A tyrosine sits on a helix of our target, with an arginine beside it and another arginine and a lysine a turn further along. That ring and its positively charged neighbors form the heart of the site, on a helix-turn-helix transcriptional regulator from Eubacteriales.

Here is the target sequence: MPISYKKLFVLMQEKGLTTYRIRKESILSQSTLQNLRRGDNVSTEAIATLCRILHCQPGDIMEYVDD

And here is our starting minibinder, 92 residues long: SGLSEEEIEREYEKQARRLRKFFKRKGRKPKKKKFSPEEVRAMLSDEDKAAFEEFKELAENDDDLDAIVAEVAKKHGISVEDLEPIPYFAAF

Predicted starting complex, target first:
């Protein structure tokens, strides 16, 4: 998948937000988090949710990368 | 309804204190104030790694994380207080 979410995980670490906390609060499922980790498909709803929590824009958490 | 920045920081600090206490009892000293999943995993004993790996396996298909922590803690002879912060930081 030519989309990378490495920026998301860097930002999450900077703010102290863990994937465990996201799952415990039922904000995103484990499968969605694994897709983010692998750069696989996620819904735009998931992107919007993360942007709201992290107070950022989609370009702050995702990036197009060349194959 | 989300997580405020203050709520995120407060919970992170709470769990970090719990994890530091756990490592201190094990004779381990984290080098940095913030934990990375890789650092946490590297600091676990083989026995604590086994508990964490079972947590990961059970959590793959079940989002009731509190119940899974309780089950794994009982099975591996570790308190919930000691186990709970491990996946908080090590399960990315």
């Amino acid at each position: 998948m030519p989309i990378s979410y490495k920026k998301l995980f860097v930002l999450m670490q900077e703010k102290g937000l863990t994937t465990y906390r996201i799952r415990k609060e039922s904000i995103l499922s484990q499968s969605t988090l694994q897709n983010l980790r692998r750069g696989d498909n996620v819904s735009t709803e998931a992107i919007a949710t993360l942007c709201r929590i992290l107070h950022c824009q989609p370009g702050d958490i995702m990036e197009y990368v060349d194959d | 309804s989300g997580l405020s920045e203050e709520e995120i920081e407060r919970e992170y600090e709470k769990q970090a204190r719990r994890l530091r206490k756990f490592f201190k009892r094990k004779g381990r000293k984290p080098k940095k104030k913030k934990f990375s999943p890789e650092e946490v995993r590297a600091m676990l004993s083989d026995e604590d790694k086994a508990a964490f790996e079972e947590f990961k396996e059970l959590a793959e298909n079940d989002d009731d994380l509190d119940a899974i922590v309780a089950e794994v803690a009982k099975k591996h002879g570790i308190s919930v207080e000691d186990l709970e912060p491990i996946p908080y930081f090590a399960a990315f």

The tyrosine is target Y20, and the binder surrounds it with F55, L65, P87 and Y88. Every structure here is computed, and every outcome comes from comparing predicted interfaces, with nothing measured. Each variant mutates the current lead, our best binder so far.

## I8→V and F92→H

Binder I8 rests against target G16 and L17, while F92, the last residue, grazes target T19 and R37. With I8→V and F92→H installed, the binder is predicted to be far inferior. It finds no reliable pose. Valine may be too short to fill the space, but we cannot separate the two mutations.

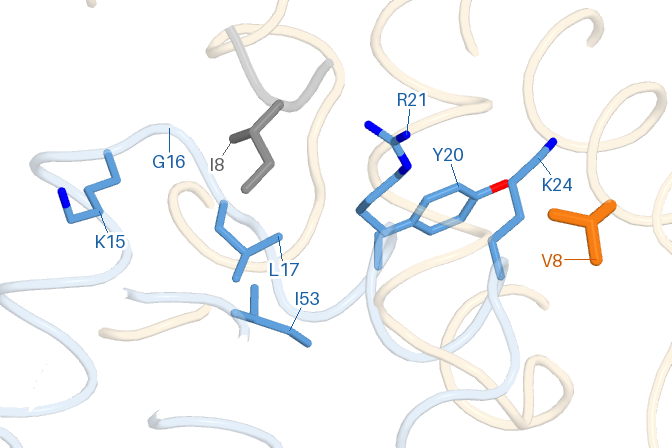
I8→V laid onto the earlier pose near target G16 and L17, with the old side chain gray, the new one orange and target residues blue. Here and below, any dashes link polar atoms that lie close in one sampled model; some don't hold up in repeat predictions, and the text doesn't count them.

## E7→Y and D62→Y

Here we examine E7→Y and D62→Y. E7 brushes target R21, and the backbone of loop residue D62 hydrogen-bonds to target R23. Predicted binding is greatly diminished, with no dependable placement. Losing two acids near a basic patch may be responsible.

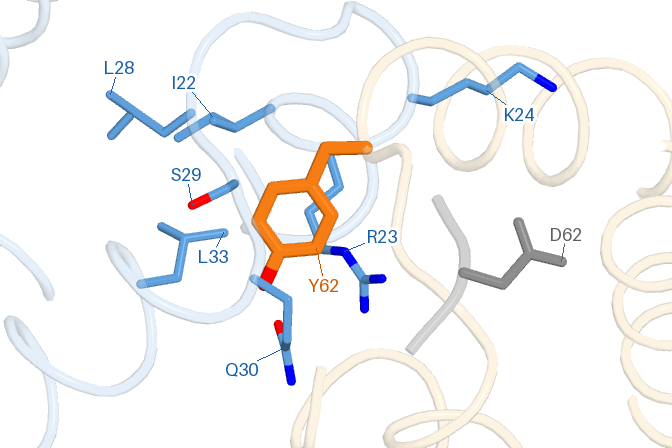
D62→Y laid onto the earlier pose, near target R23, K24 and Q30.

## L65→Y and F92→R

L65, on helix 4, nestles against target Y20, R23 and K24, while F92 is peripheral. For the L65→Y, F92→R variant, the computed result is a large loss relative to the current lead. The pose becomes uncertain. Tyrosine may crowd the site, or arginine may repel target R37.

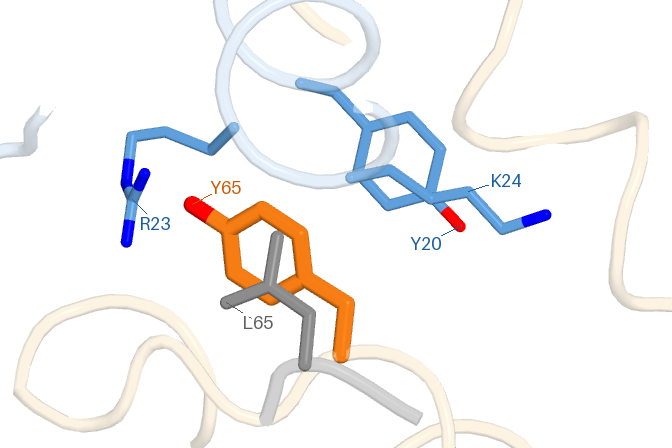
L65→Y beside target Y20, R23 and K24.

## Y88→F

Y88, on helix 5, lies against target T18, Y20 and R21. Judged against the current lead, Y88→F confers much weaker predicted binding, and no convincing pose remains. Only a hydroxyl is gone, so it appears to matter, though the packing contacts do not tell us why.

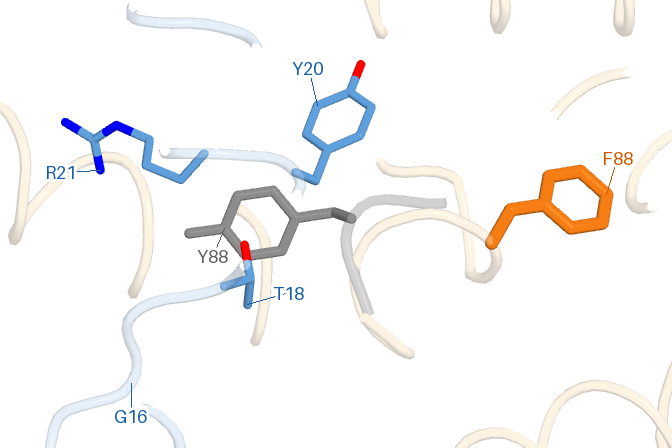
Y88→F laid onto the earlier pose, with target T18, Y20 and R21.

## A91→Y

A91, in the binder's tail, only skims target T19. With A91→Y installed, the binder is expected to be superior. Y91 hydrogen-bonds to target R23 and Q30, leans on R23, and bonds through its backbone to target T19. Binder E84 also gains packing and a hydrogen bond with target Y20. A long ring with a polar tip probably reaches partners that alanine cannot. We carry Y91 forward.

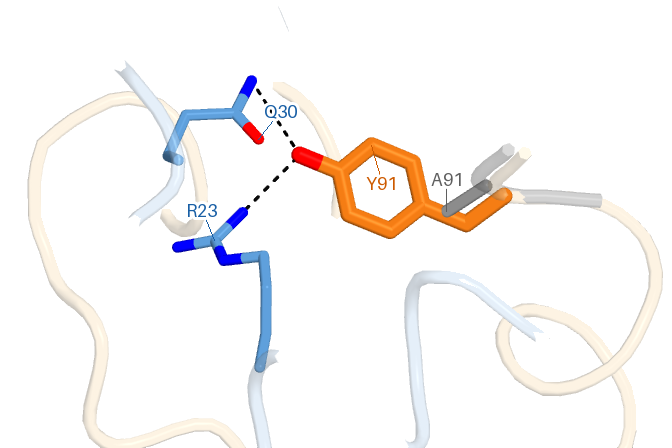
A91→Y with target R23 and Q30.

## E5→M, Y12→Q, F55→S and E60→D

Now consider E5→M, Y12→Q, F55→S and E60→D. In the current lead, E5 pairs with target K15 and touches target H55. Y12 covers target G16, F55 meets target Y20, and E60 scarcely reaches target Q30. Modelled binding is sharply diminished, with no settled pose. Removing two packing rings is a plausible cause, although neither mutation is isolated.

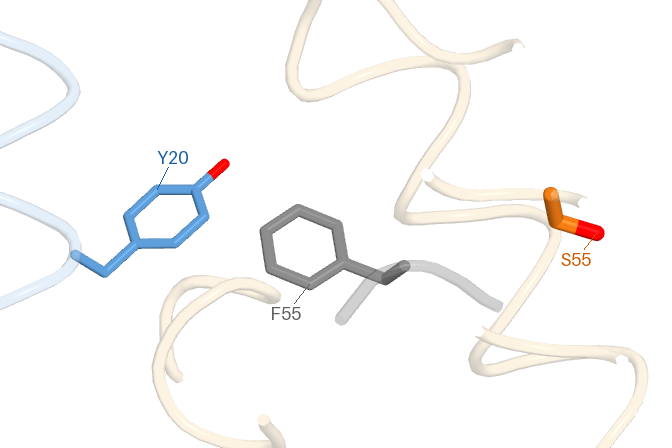
F55→S laid onto the earlier pose, beside target Y20.

## P85→A and P87→A

On helix 5, P87 touches target Y20, while P85 has no lasting target contact. For the P85→A, P87→A variant, the prediction is a gain. A87 still meets target Y20, binder Y91 now joins it, and the backbone of binder F35 bonds to target Q13. Alanine restores the backbone NH that proline lacks, so the helix may form more regularly. Both mutations stay.

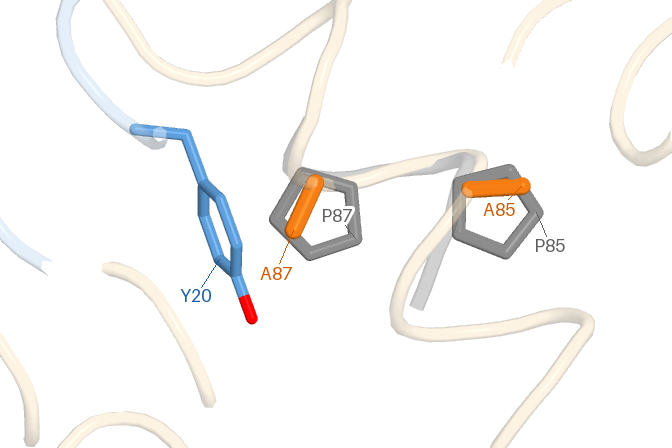
P87→A and P85→A with target Y20.

## E5→L, K34→R, E38→A and F92→D

At this point E5 and E38 have no persistent target partner, K34 grazes target Q13 and E14, and F92 rests on target F9. Against the current lead, E5→L, K34→R, E38→A and F92→D together improve predicted binding.

L5 packs against target K15 and H55, R34 bonds to the backbone of target E14, and the D92 backbone bonds to target R37. A38 remains uninvolved. Binder Y12 gains target T18, while Y91 trades its bond to target T19 for packing and stops leaning on target R23. Added contacts around the rim may explain the gain, but no single mutation can claim it. We keep all four.

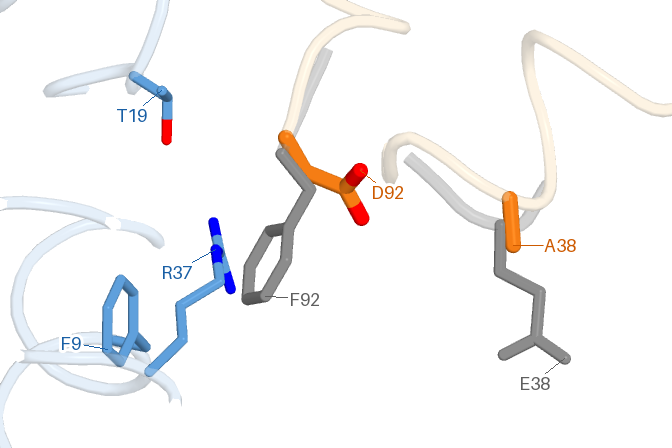
F92→D and E38→A, with target F9, T19 and R37.

## R34→Q, A59→W, Y88→R and D92→Q

R34 bonds to target E14, and the backbones of A59, Y88 and D92 bond to target R23, T18 and R37, respectively. With R34→Q, A59→W, Y88→R and D92→Q installed, we predict a far poorer binder.

Q34 switches to the backbone of target Q13, and Q92 keeps its bond. W59 presses on target Y20 and R23, while binder D62 and L65 lose that arginine. R88 puts positive charge beside target R21. Both crowding and repulsion could contribute.

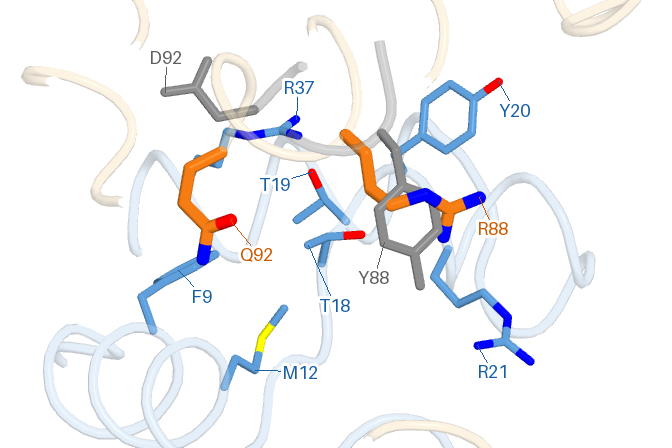
Y88→R and D92→Q with target T18, Y20, R21 and R37.

## S1→Q and A87→R

Next we examine S1→Q and A87→R. S1 brushes target R52, and A87 sits against target Y20. Predicted binding is essentially unaffected. R87 adds a hydrogen bond to that tyrosine but approaches the like-charged target K24, and binder F35, F55 and L65 each lose a contact. Gains and losses seem to cancel, and the current lead stands.

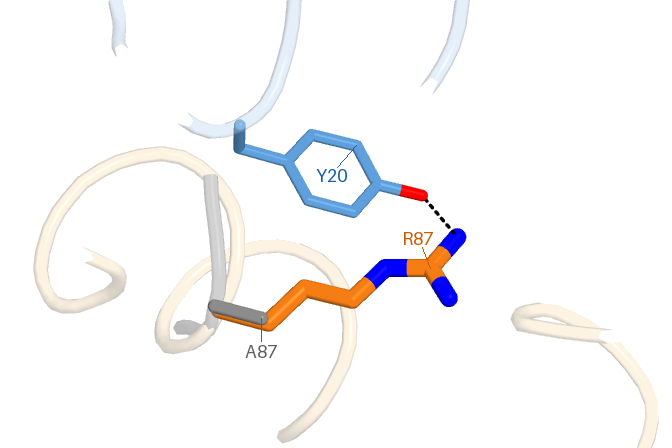
A87→R beside target Y20.

## E60→K and D92→N

E60 hardly meets target Q30, while the D92 backbone bonds to target R37. For the E60→K, D92→N variant, the computed result is a loss. N92 gives up that bond, and binder Y12 leaves target T18. Both mutations make the binder more positive, which probably suits this basic surface less well.

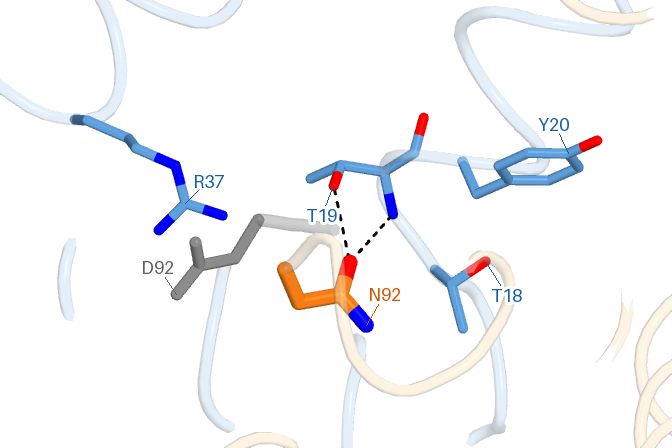
D92→N near target T19 and R37.

## I8→L, A16→S, D62→N and D92→F

I8 covers target G16 and L17, A16 makes no regular target contact, and the D62 and D92 backbones hold target R23 and R37. Compared with the current lead, I8→L, A16→S, D62→N and D92→F confer greatly diminished predicted binding. Both backbone bonds survive and F92 regains target F9, but L8 loses target G16. These small shifts hardly explain the drop, though lost negative charge may contribute.

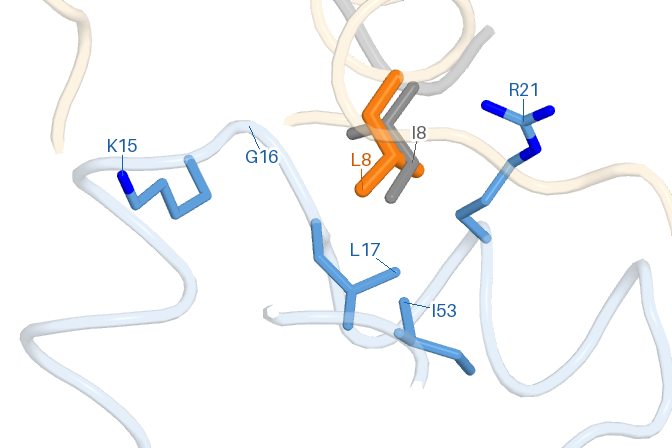
I8→L with target G16 and L17.

## A59→K, D62→P, Y91→R and D92→L

A59, D62 and Y91 all hydrogen-bond to target R23, Y91 also to target Q30, and D92 to target R37. With A59→K, D62→P, Y91→R and D92→L in place, the binder is expected to be much worse. Those bonds vanish, as does the salt bridge from binder D63 to target R23, although P62 touches that arginine. Dismantling this network while adding positive charge is the likely cost.

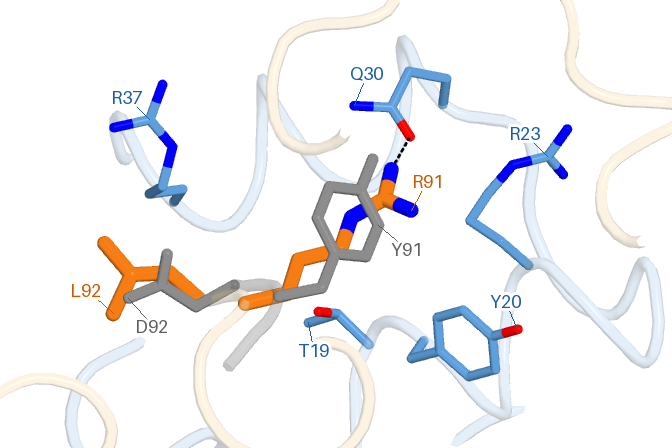
Y91→R and D92→L with target R23, Q30 and R37.

## L3→K, L5→I, F35→V and F55→H

Here we take L3→K, L5→I, F35→V and F55→H. L3 lies on target R21 and I27, L5 on target K15 and H55, and F55 on target Y20. The F35 backbone bonds to target Q13. Modelled binding is severely reduced, and no trustworthy pose emerges. Lysine beside target R21 is one suspect, and a more polar ring against target Y20 is another.

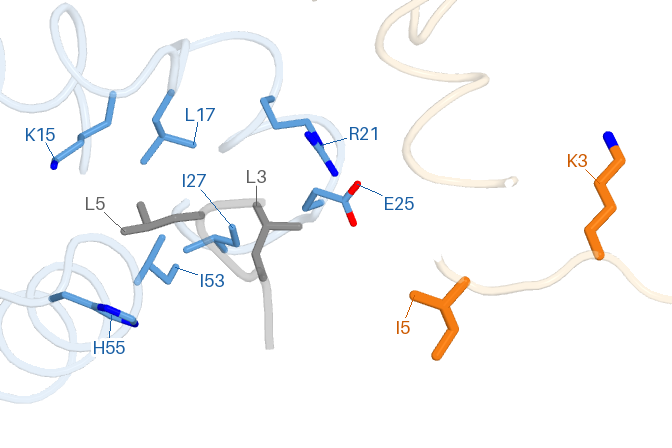
L3→K and L5→I laid onto the earlier pose, near target K15, R21, I27 and H55.

## E7→D

E7, on helix 1, makes only glancing contact with target R21. For the E7→D variant, the prediction is parity with the current lead, which we retain. D7 is just as peripheral and has the same charge, which probably explains the tolerance.

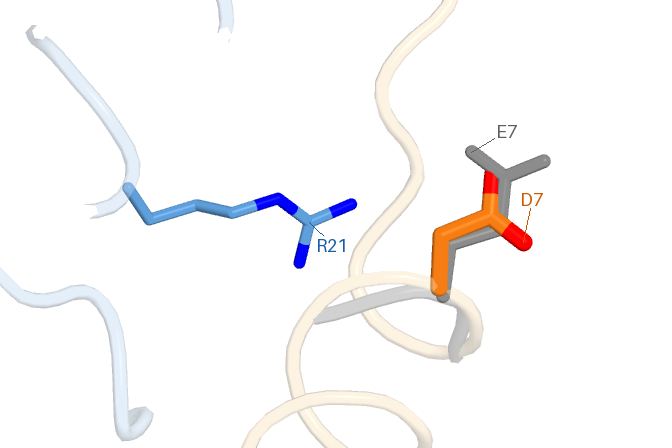
E7→D near target R21.

## Y12→R and Y88→I

Y12 rests on target G16 and T18, while Y88 spans target T18, Y20 and R21. Judged against the current lead, Y12→R and Y88→I confer far weaker predicted binding. R12 retains only target G16, and I88 only target Y20. Binder Y91 also loses its packing, and F35 its bond. The tyrosines seem to cover this surface in a way their replacements cannot.

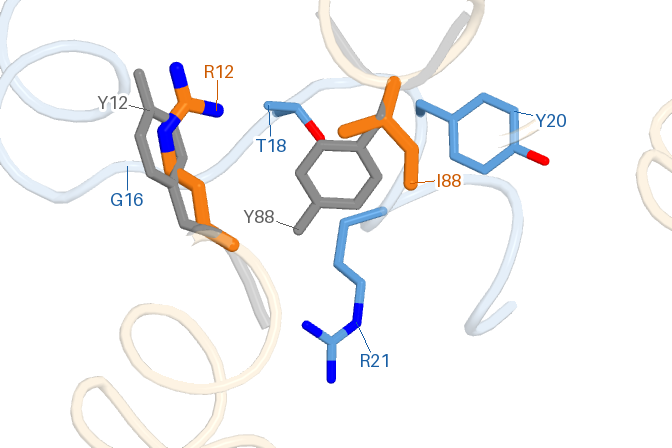
Y88→I and Y12→R with target G16, T18, Y20 and R21.

## What this target wants

Our best design carries A91→Y, P85→A, P87→A, E5→L, K34→R, E38→A and F92→D. Its interface is confidently modelled, and it is predicted to bind far better than the start.

Here is its sequence: SGLSLEEIEREYEKQARRLRKFFKRKGRKPKKKRFSPAEVRAMLSDEDKAAFEEFKELAENDDDLDAIVAEVAKKHGISVEDLEAIAYFAYD

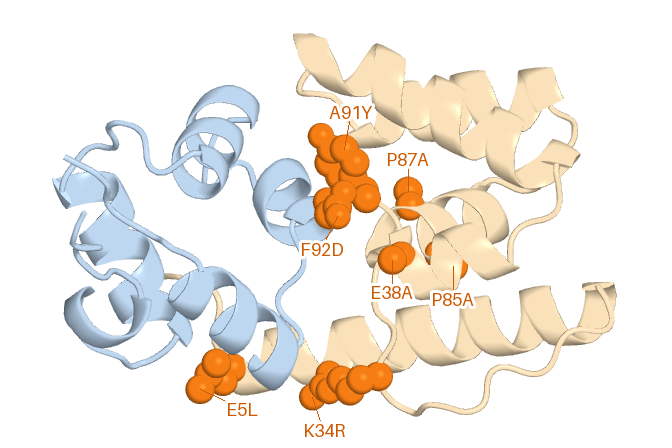
The final complex, with the target pale blue, the binder pale orange and side chains that differ from the start as orange spheres.

The predictions favor enclosing target Y20 with nonpolar and aromatic side chains at binder F55, L65, A87 and Y88. Single mutations give our clearest lessons: tyrosine beats phenylalanine at 88 and alanine at 91, where it reaches target R23 and Q30. Alanines at 85 and 87, as a pair, beat prolines.

Around that center, the favored design meets positive charge with acids, placing D63 at target R23, and D66 and E84 at target K24. The backbones of binder F35, A59, D62 and D92 add hydrogen bonds, as does R34, while L3, L5, I8 and Y12 extend the packing.

The predictions generally disfavor removing interface rings, adding bulk at binder positions 59 or 65, and shedding acids or adding bases near the target's arginines. Those warnings come from combined mutations, and the variant with arginine at 87 is tolerated, so treat them as tendencies.